# Designing a minibinder for ImpM

The target, type VI secretion system protein ImpM from Caballeronia (possibly one domain of it): MGYYGKVRTHGDFVTRGFSPAFVARWDDWLQRGMVAARGRLGDAWLSHYLVMPVWCFALGAGVVDEHAYAGVLSPGLDAVGRYFPFAIAARIDDGAVPSRAWYGAAADLALSTLRGEFALAGFDARIEQFACDPVEGDRAKPRYAAQWWRLDASQRLSCDRLDSELFARLLVETDSVG

The starting binder, 77 residues long: MNSKEIADKIQAEQAEIILEILKEWYKKFKKKGKNGKDPDVKDAIKVLKKAMSILKSSDEDNDELIKELKELIKELQ

Here is the predicted structure of the unmutated complex.
């Protein structure tokens, strides 16, 4: 289990459990994605960002680095009021997507970073305990390299790459799978 | 817990967090004036209305949280 993003207790990015190469690629994607979202949404961007649903993801090997990942993406906010999405993810075997309960627990952890009582040391302990949970059930390989979905299953996005327009789509939900 | 129940609890948690963030922003706004990084009143009202809409579609009982969201909207208007 690793994480990267902004949390309310710190004035700079926090990270754990990811390689420097992962962090550089993830950060580059979301920096460009935030620029694209602001360009697309203009003055409305913040009102979409703050209510962005927690997105679940499964990323195949080669999307970010040579490994596959399962995780969640949520809104993030730092100690000085700057916005950047917060991500929690675990390495998985390709196609070995975790259970719904795992994603629910990951979403709860991600949202806890926005609470006024948030403390990074207690959070790190929860992350370590969480990473020990077993993966449930048989998994079908995804048809696309990257899958994104909401916990309520109301929306799913599929793509081959993490491009700058993908993050803007996650904010506006303009192309739901229907 | 099924998928819908998990999602409803997460949505309620997010709405509580949004309410707390905007309450803190409102307290600062009253004392200090607008900060360029905080949402303005128009954006705050939009965010609160979106959060209420999400909660109204939930199977969970969120009546108290919806009431709190409505109260903050009235304060901002």
């Amino acid at each position: 289990m690793g994480y990267y993003g902004k949390v309310r207790t710190h004035g700079d990015f926090v990270t754990r459990g990811f390689s420097p190469a992962f962090v550089a690629r993830w950060d580059d994607w979301l920096q460009r994605g935030m620029v694209a979202a602001r360009g697309r949404l203009g003055d409305a961007w913040l009102s979409h960002y703050l209510v962005m649903p927690v997105w679940c993801f499964a990323l195949g090997a080669g999307v970010v680095d040579e490994h596959a990942y399962a995780g969640v993406l949520s809104p993030g906010l730092d100690a000085v009021g700057r916005y950047f999405p917060f991500a929690i993810a675990a390495r998985i075997d390709d196609g070995a997507v975790p259970s719904r309960a795992w994603y629910g627990a990951a979403a709860d952890l991600a949202l806890s970073t926005l609470r006024g009582e948030f403390a990074l040391a207690g959070f790190d302990a929860r992350i370590e305990q969480f990473a020990c949970d077993p993966v449930e059930g048989d998994r079908a390989k995804p048809r696309y390299a990257a899958q994104w979905w909401r916990l309520d299953a109301s929306q799913r996005l599929s793509c081959d790459r993490l491009d700058s327009e993908l993050f803007a789509r996650l904010l506006v939900e303009t192309d739901s799978v229907g | 817990m099924n998928s819908k129940e998990i999602a409803d609890k997460i949505q309620a948690e997010q709405a509580e967090i949004i309410l707390e963030i905007l309450k803190e922003w409102y307290k600062k706004f009253k004392k200090k004036g607008k900060n360029g990084k905080d949402p303005d009143v128009k954006d705050a009202i939009k965010v609160l209305k979106k959060a209420m809409s999400i909660l109204k579609s939930s199977d969970e009982d969120n009546d108290e949280l919806i009431k709190e969201l409505k109260e903050l909207i009235k304060e901002l208007q």

The binder meets the site mainly through two helices. Helix 1 runs past the target's R100, L151 and D152, then along the helical surface bearing D108, L111, L114 and R115. Helix 2 faces the target's L46, S47, L50 and V51.

All structures and binding changes here are computational predictions, not experimental observations. Each candidate carries one or two binder mutations and is compared with the template, the best design so far.

## 1. What does I17D do?

The binder's I17, in helix 1, rests against the target's L111, L114 and R115. With aspartate there, the candidate is expected to be a far weaker binder. No reliable pose emerges, so new contacts cannot be read. A short, charged side chain probably suits the two leucines poorly, even with an arginine nearby.

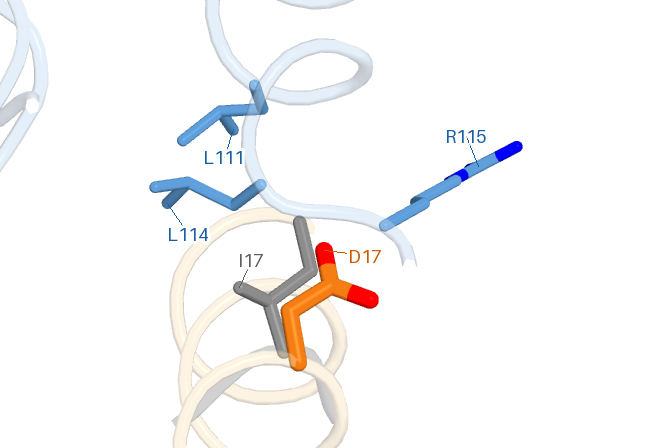
I17D beside the target's L111, L114 and R115, with the old side chain gray, the new one orange and target residues blue. The close-ups each come from a single predicted structure, whose polar contacts are dashed; only those that persist from model to model count as bonds in the text.

## 2. How does S3A fare?

Near the start of helix 1, S3 hydrogen-bonds to the backbone of the target's L151. The modelled interaction stays about the same with alanine. A3 gives up that bond and leans on the target's R100, suggesting that the serine hydroxyl is dispensable. The template keeps S3.

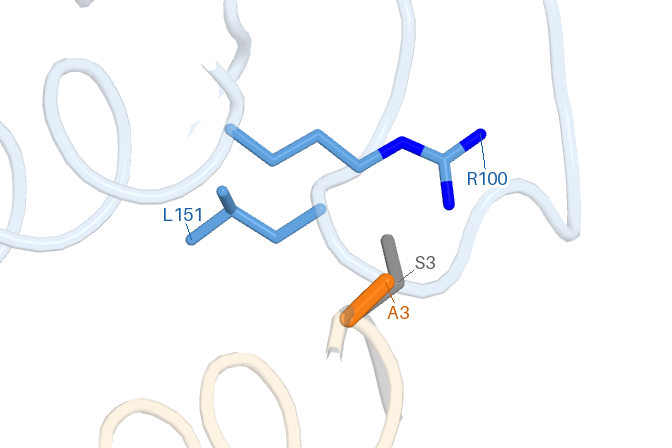
S3A with the target's R100 and L151.

## 3. What follows from P39K and K50G?

In helix 2, the binder's P39 touches the target's L46, and its K50 lies against the target's V51. The pair is predicted to impair binding. K39 finds no lasting partner, G50 only grazes the target's S47, and the binder's V47 loses the target's S47 and L50. Helix 2 seems to loosen, perhaps partly because glycine destabilizes helices, but either mutation could be responsible.

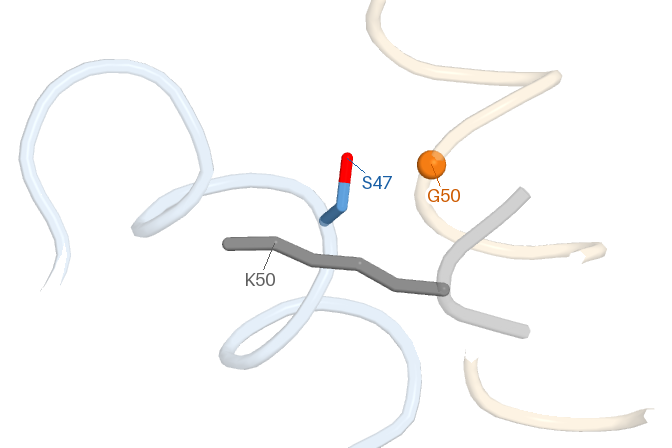
K50G near the target's S47, with the old binder laid onto the new pose.

## 4. What happens with Q11E and I21G?

Both sit in helix 1, where Q11 brushes the target's R150 and D152, and I21 contacts its L77. This candidate ranks far worse and has no dependable pose. Glycine removes a hydrophobic side chain, while glutamate may bring negative charge near the target's D152. Their effects cannot be separated.

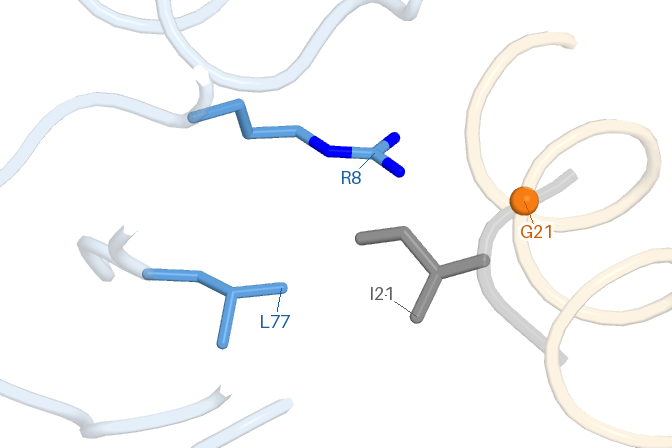
I21G with the target's R8 and L77, the variant laid onto the earlier design's pose.

## 5. What is the effect of S3I and I21W?

The binder's S3 bonds to the backbone of the target's L151, and I21 meets the target's L77. With both enlarged, the modelled interaction gets much weaker. I3 touches the target's R100, and W21 reaches its L50, L77 and L114, but the binder's I6, E13 and K46 lose contacts. The bulky ring may shift the binder, although I3 could also contribute.

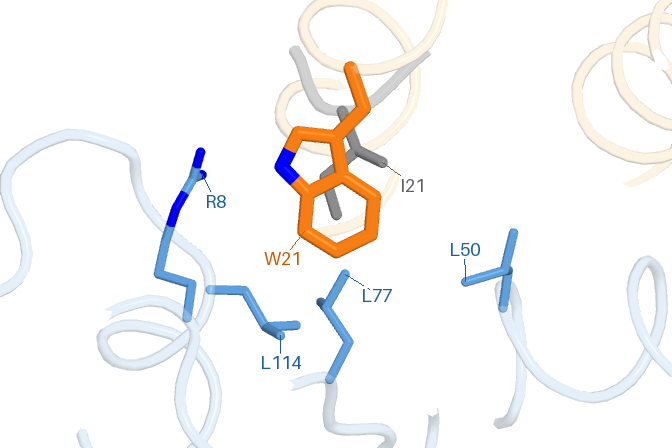
I21W among the target's R8, L50, L77 and L114.

## 6. What does K37E change?

The binder's K37, in a loop, lies against the target's similarly charged R82 and makes a backbone hydrogen bond with its Y83. Reversing the charge leaves predicted binding essentially unchanged, so K37 stays. E37 only skims the target's G81 and Y83, while the binder's E20 gains a salt bridge to the target's R115. Relief from repulsion may offset the lost contacts, or this loop may matter little.

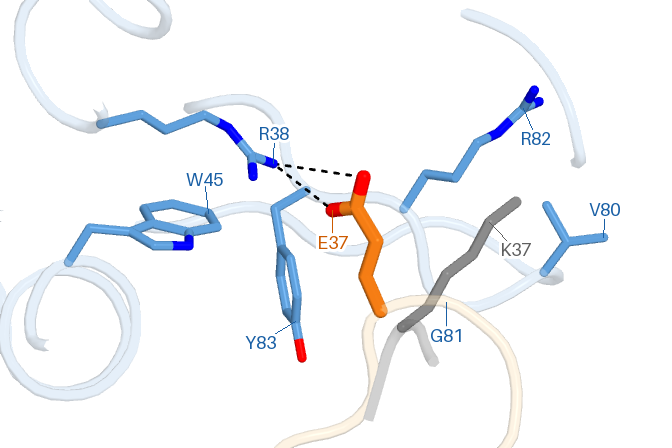
K37E near the target's G81, R82 and Y83.

## 7. How does A7Q compare?

A7, in helix 1, sits against the target's loop residues L151 and D152. Glutamine is predicted to improve binding, and this candidate becomes the template. Q7 keeps both contacts and adds a hydrogen bond to the backbone of the target's L151. Its longer side chain ends in an amide, which probably helps by pairing with an accessible backbone group.

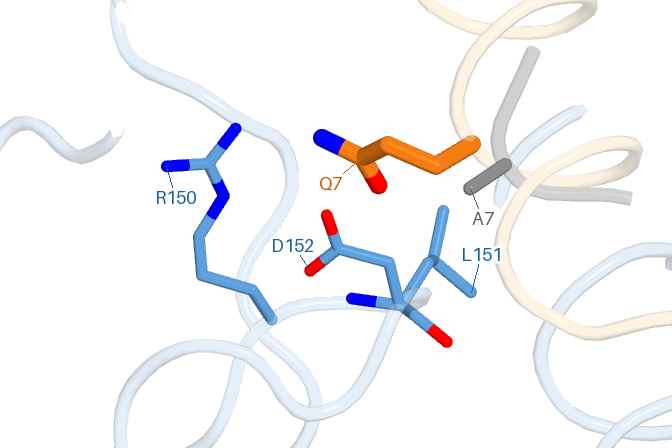
A7Q beside the target's R150, L151 and D152.

## 8. What comes of S3G?

In the Q7 template, S3 rests on the target's R100 and D152. The glycine candidate ranks about level and is not adopted. G3 makes only faint contact with the target's R100, L151 and D152, while the binder's I6 picks up L151. As with alanine, the serine side chain appears easy to spare.

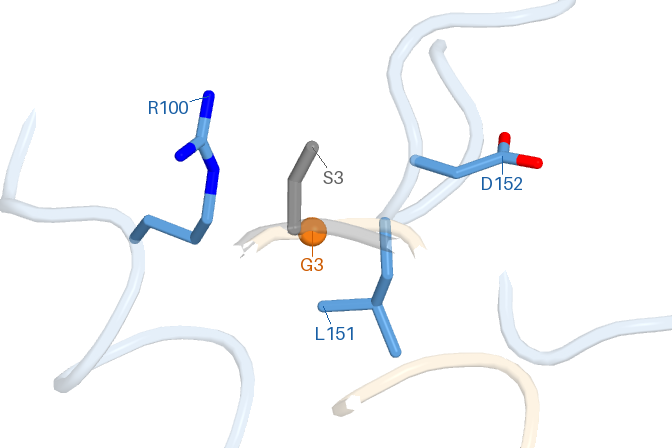
S3G with the target's R100, L151 and D152.

## 9. What do E13K and E20V do?

In helix 1, E13 touches the target's L111 and forms a salt bridge with its R115, but lies near its negative D108. The binder's E20 hydrogen-bonds to the backbone of the target's G116. The modelled interaction hardly changes, and the template stands. K13 pairs with the target's D108, and V20 has no steady contact. Position 13 lies between opposite charges, so swapping partners may be a roughly even trade.

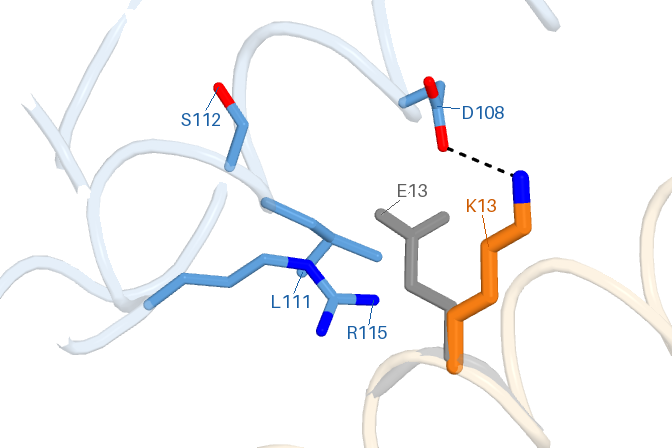
E13K with the target's D108, L111, S112 and R115.

## 10. How does I17M fare?

Methionine replaces the isoleucine that meets the target's L111, L114 and R115. The candidate is expected to be a much weaker binder. M17 touches the same residues, so the contacts do not explain the drop. Since both side chains are hydrophobic, isoleucine's compact, branched shape may be what matters.

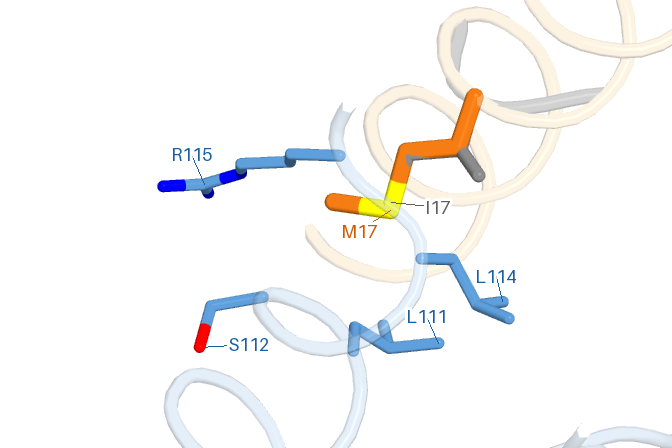
I17M beside the target's L111, S112, L114 and R115.

## 11. What happens with K50S?

The binder's K50 now lies along the target's S47, H48 and V51. Serine makes little difference to predicted binding and is not kept. S50 retains only the target's V51, so lysine's other contacts seem to add little. Losing the lysine may therefore not, by itself, explain candidate 3.

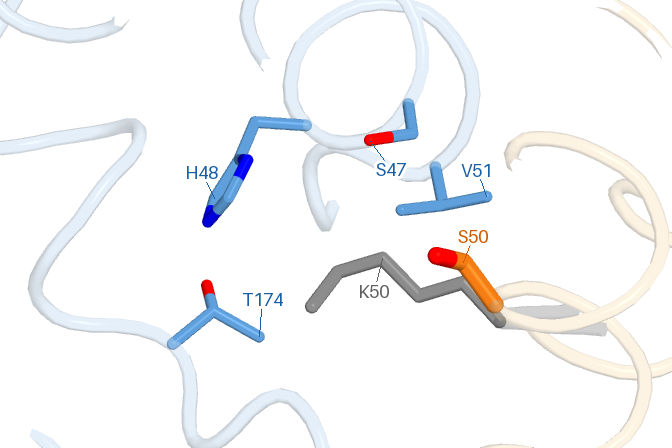
K50S near the target's S47, H48, V51 and T174.

## 12. What follows from K50R and A51F?

In helix 2, K50 contacts the target's S47, H48 and V51, while A51 scarcely reaches that valine. The modelled interaction gets stronger, and both mutations enter the template.

The binder's R50 keeps lysine's contacts and adds hydrogen bonds to the target's T174 and S47 backbone, plus a salt bridge to its D175. F51 settles on the target's V51, which the binder's Q14 and I18 no longer lie against. Arginine can serve several polar partners at once, and phenylalanine can cover a hydrophobic patch. Either or both may account for the gain.

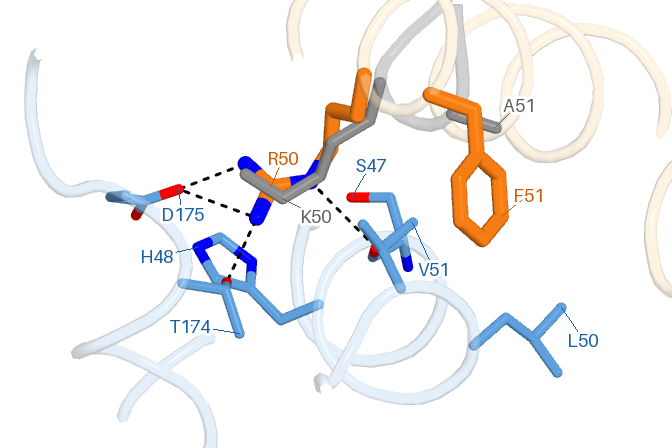
K50R and A51F with the target's S47, H48, L50, V51, T174 and D175.

## 13. What is the effect of E24D?

The binder's E24, in helix 1, forms a salt bridge with the target's R8. The aspartate candidate ranks about the same, so E24 remains. The shorter D24 hardly reaches the arginine, while the binder's W25 gains contact with the target's L46. The bridge may be worth little, as is common for pairs exposed to water.

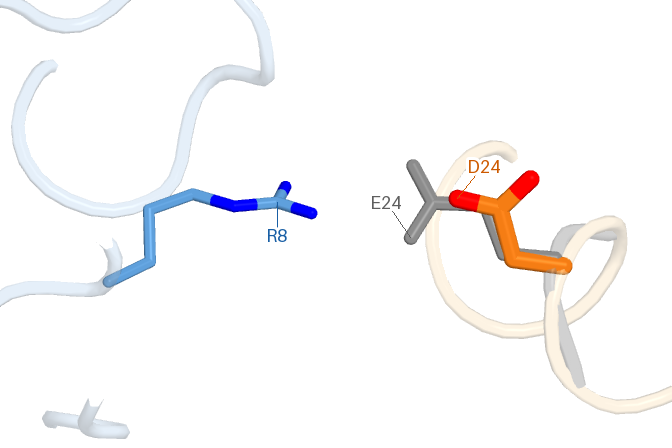
E24D and the target's R8.

## 14. What do K46R and R50K change?

The binder's K46 grazes the target's D43 and S47, while R50 engages its S47, H48, V51, T174 and D175. Predicted binding holds roughly steady, as does the template. R46 rests on the target's S47. K50 keeps the target's S47, V51 and the D175 bridge, but loses H48 and the hydrogen bonds. This hints that F51 matters in candidate 12, although R46 could be compensating here.

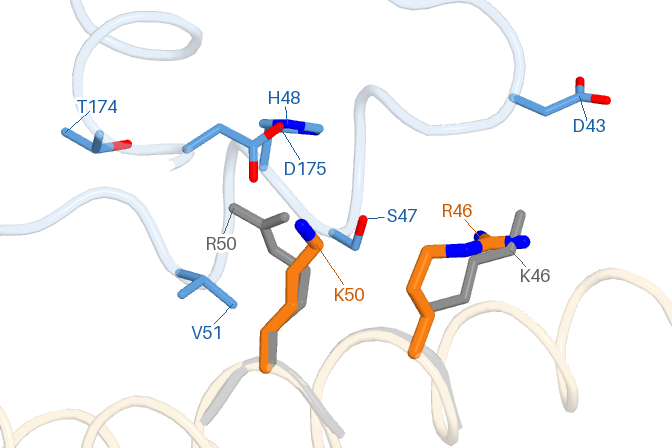
K46R and R50K with the target's D43, S47, H48, V51, T174 and D175.

## 15. How does I17E compare?

Glutamate takes the place of the isoleucine lying against the target's L111, L114 and R115. It is predicted to impair binding severely. E17 leaves that patch for a salt bridge with the target's R8, and the binder's I6 and Q7 stop packing against the target's L151. The new bridge apparently cannot replace a well-fitted hydrophobic contact.

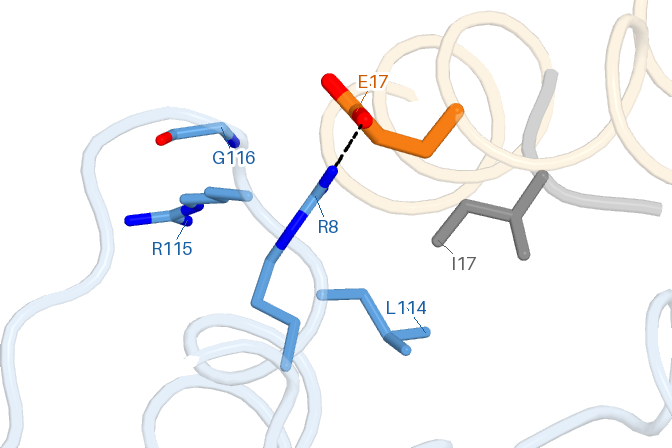
I17E with the target's R8, L114, R115 and G116, the old binder laid onto the new pose.

## 16. What comes of Q7S and V47S?

The binder's Q7 touches the target's L151 and D152 and bonds to the L151 backbone. Its V47, in helix 2, rests on the target's S47 and L50. This candidate ranks far worse. S7 keeps its neighbors but lacks the hydrogen bond, and the binder's new S47 loses the target's L50. Serine is probably too short for one role and too polar for the other, though neither mutation is tested alone.

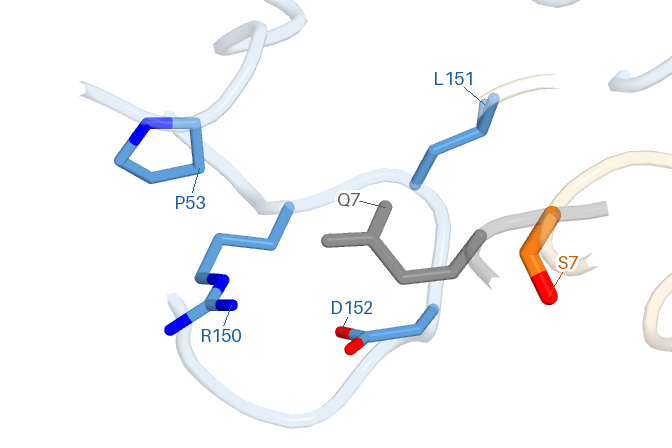
Q7S with the target's P53, R150, L151 and D152.

## 17. What does Q14R do?

Q14, in helix 1, hydrogen-bonds to the backbone of the target's L50 and M52 and touches its L111. With arginine, the modelled interaction gets weaker. R14 bonds to the backbone of the target's V51 and M52 and meets its P53 and L111, while the binder's S3, I6 and D43 lose contacts. A longer, charged side chain may fit this largely nonpolar spot less comfortably.

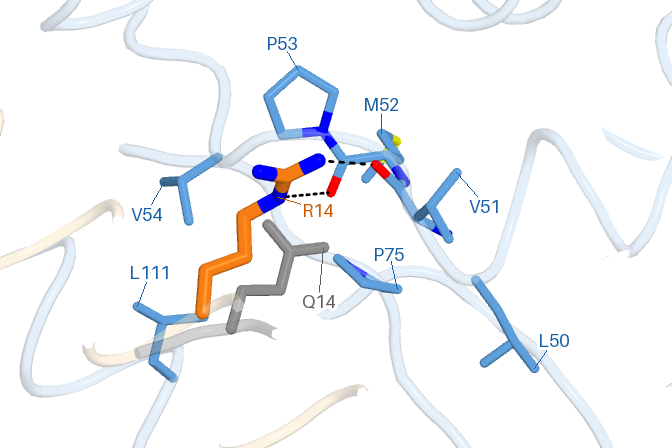
Q14R among the target's L50, V51, M52, P53, V54, P75 and L111.

## 18. How does S3P fare?

The binder's S3 still lies against the target's R100 and D152. With proline, binding is expected to be much the same, and the template is retained. P3 keeps both contacts. Proline is often tolerated in a helix's first turn, which may explain why it fits here.

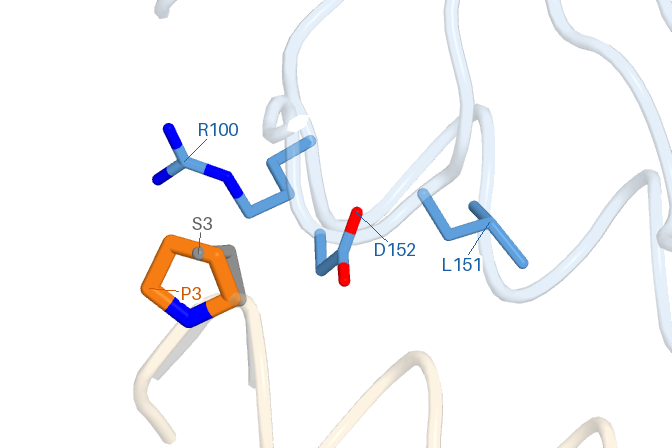
S3P with the target's R100, L151 and D152.

## What this target wants from a binder

The best design is candidate 12, which carries A7Q, K50R and A51F: MNSKEIQDKIQAEQAEIILEILKEWYKKFKKKGKNGKDPDVKDAIKVLKRFMSILKSSDEDNDELIKELKELIKELQ

It ranks far better than the start, and its interface is predicted with confidence.

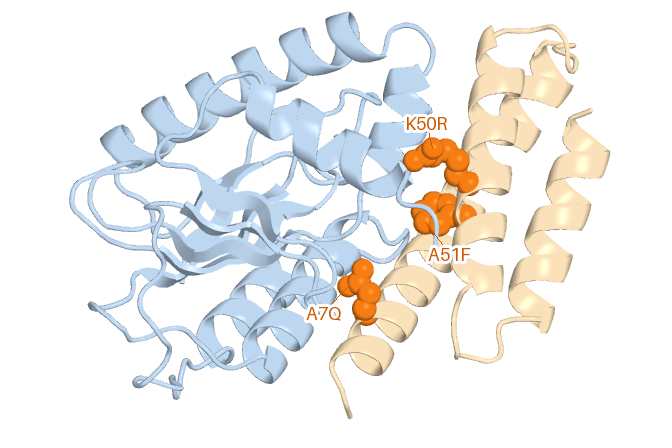
The final complex, with the target pale blue, the binder pale orange and side chains that differ from the start as orange spheres.

On helix 1, the predictions favor isoleucine at binder position 17, against the target's L111, L114 and R115. They favor glutamine at 7 and 14, where neutral amides reach the target's backbone. The binder's I6 and I10 add hydrophobic contacts but are never varied. I21 is worth keeping, though that evidence comes only from paired mutations.

On helix 2, the predictions favor R50 together with F51: a long, positive side chain toward the target's D175 and an aromatic ring on its V51. Paired evidence also supports keeping the binder's hydrophobic V47 against the target's L50.

Binder positions 3, 24 and 37 tolerate the single mutations tried, and 13, 20 and 46 tolerate theirs in pairs. The predictions argue against acidic residues or methionine at 17 and arginine at 14, and less directly against glycine or tryptophan at 21 and against P39K combined with K50G. At this site, shape and well-placed backbone hydrogen bonds appear to matter more than extra charge pairs or sheer bulk.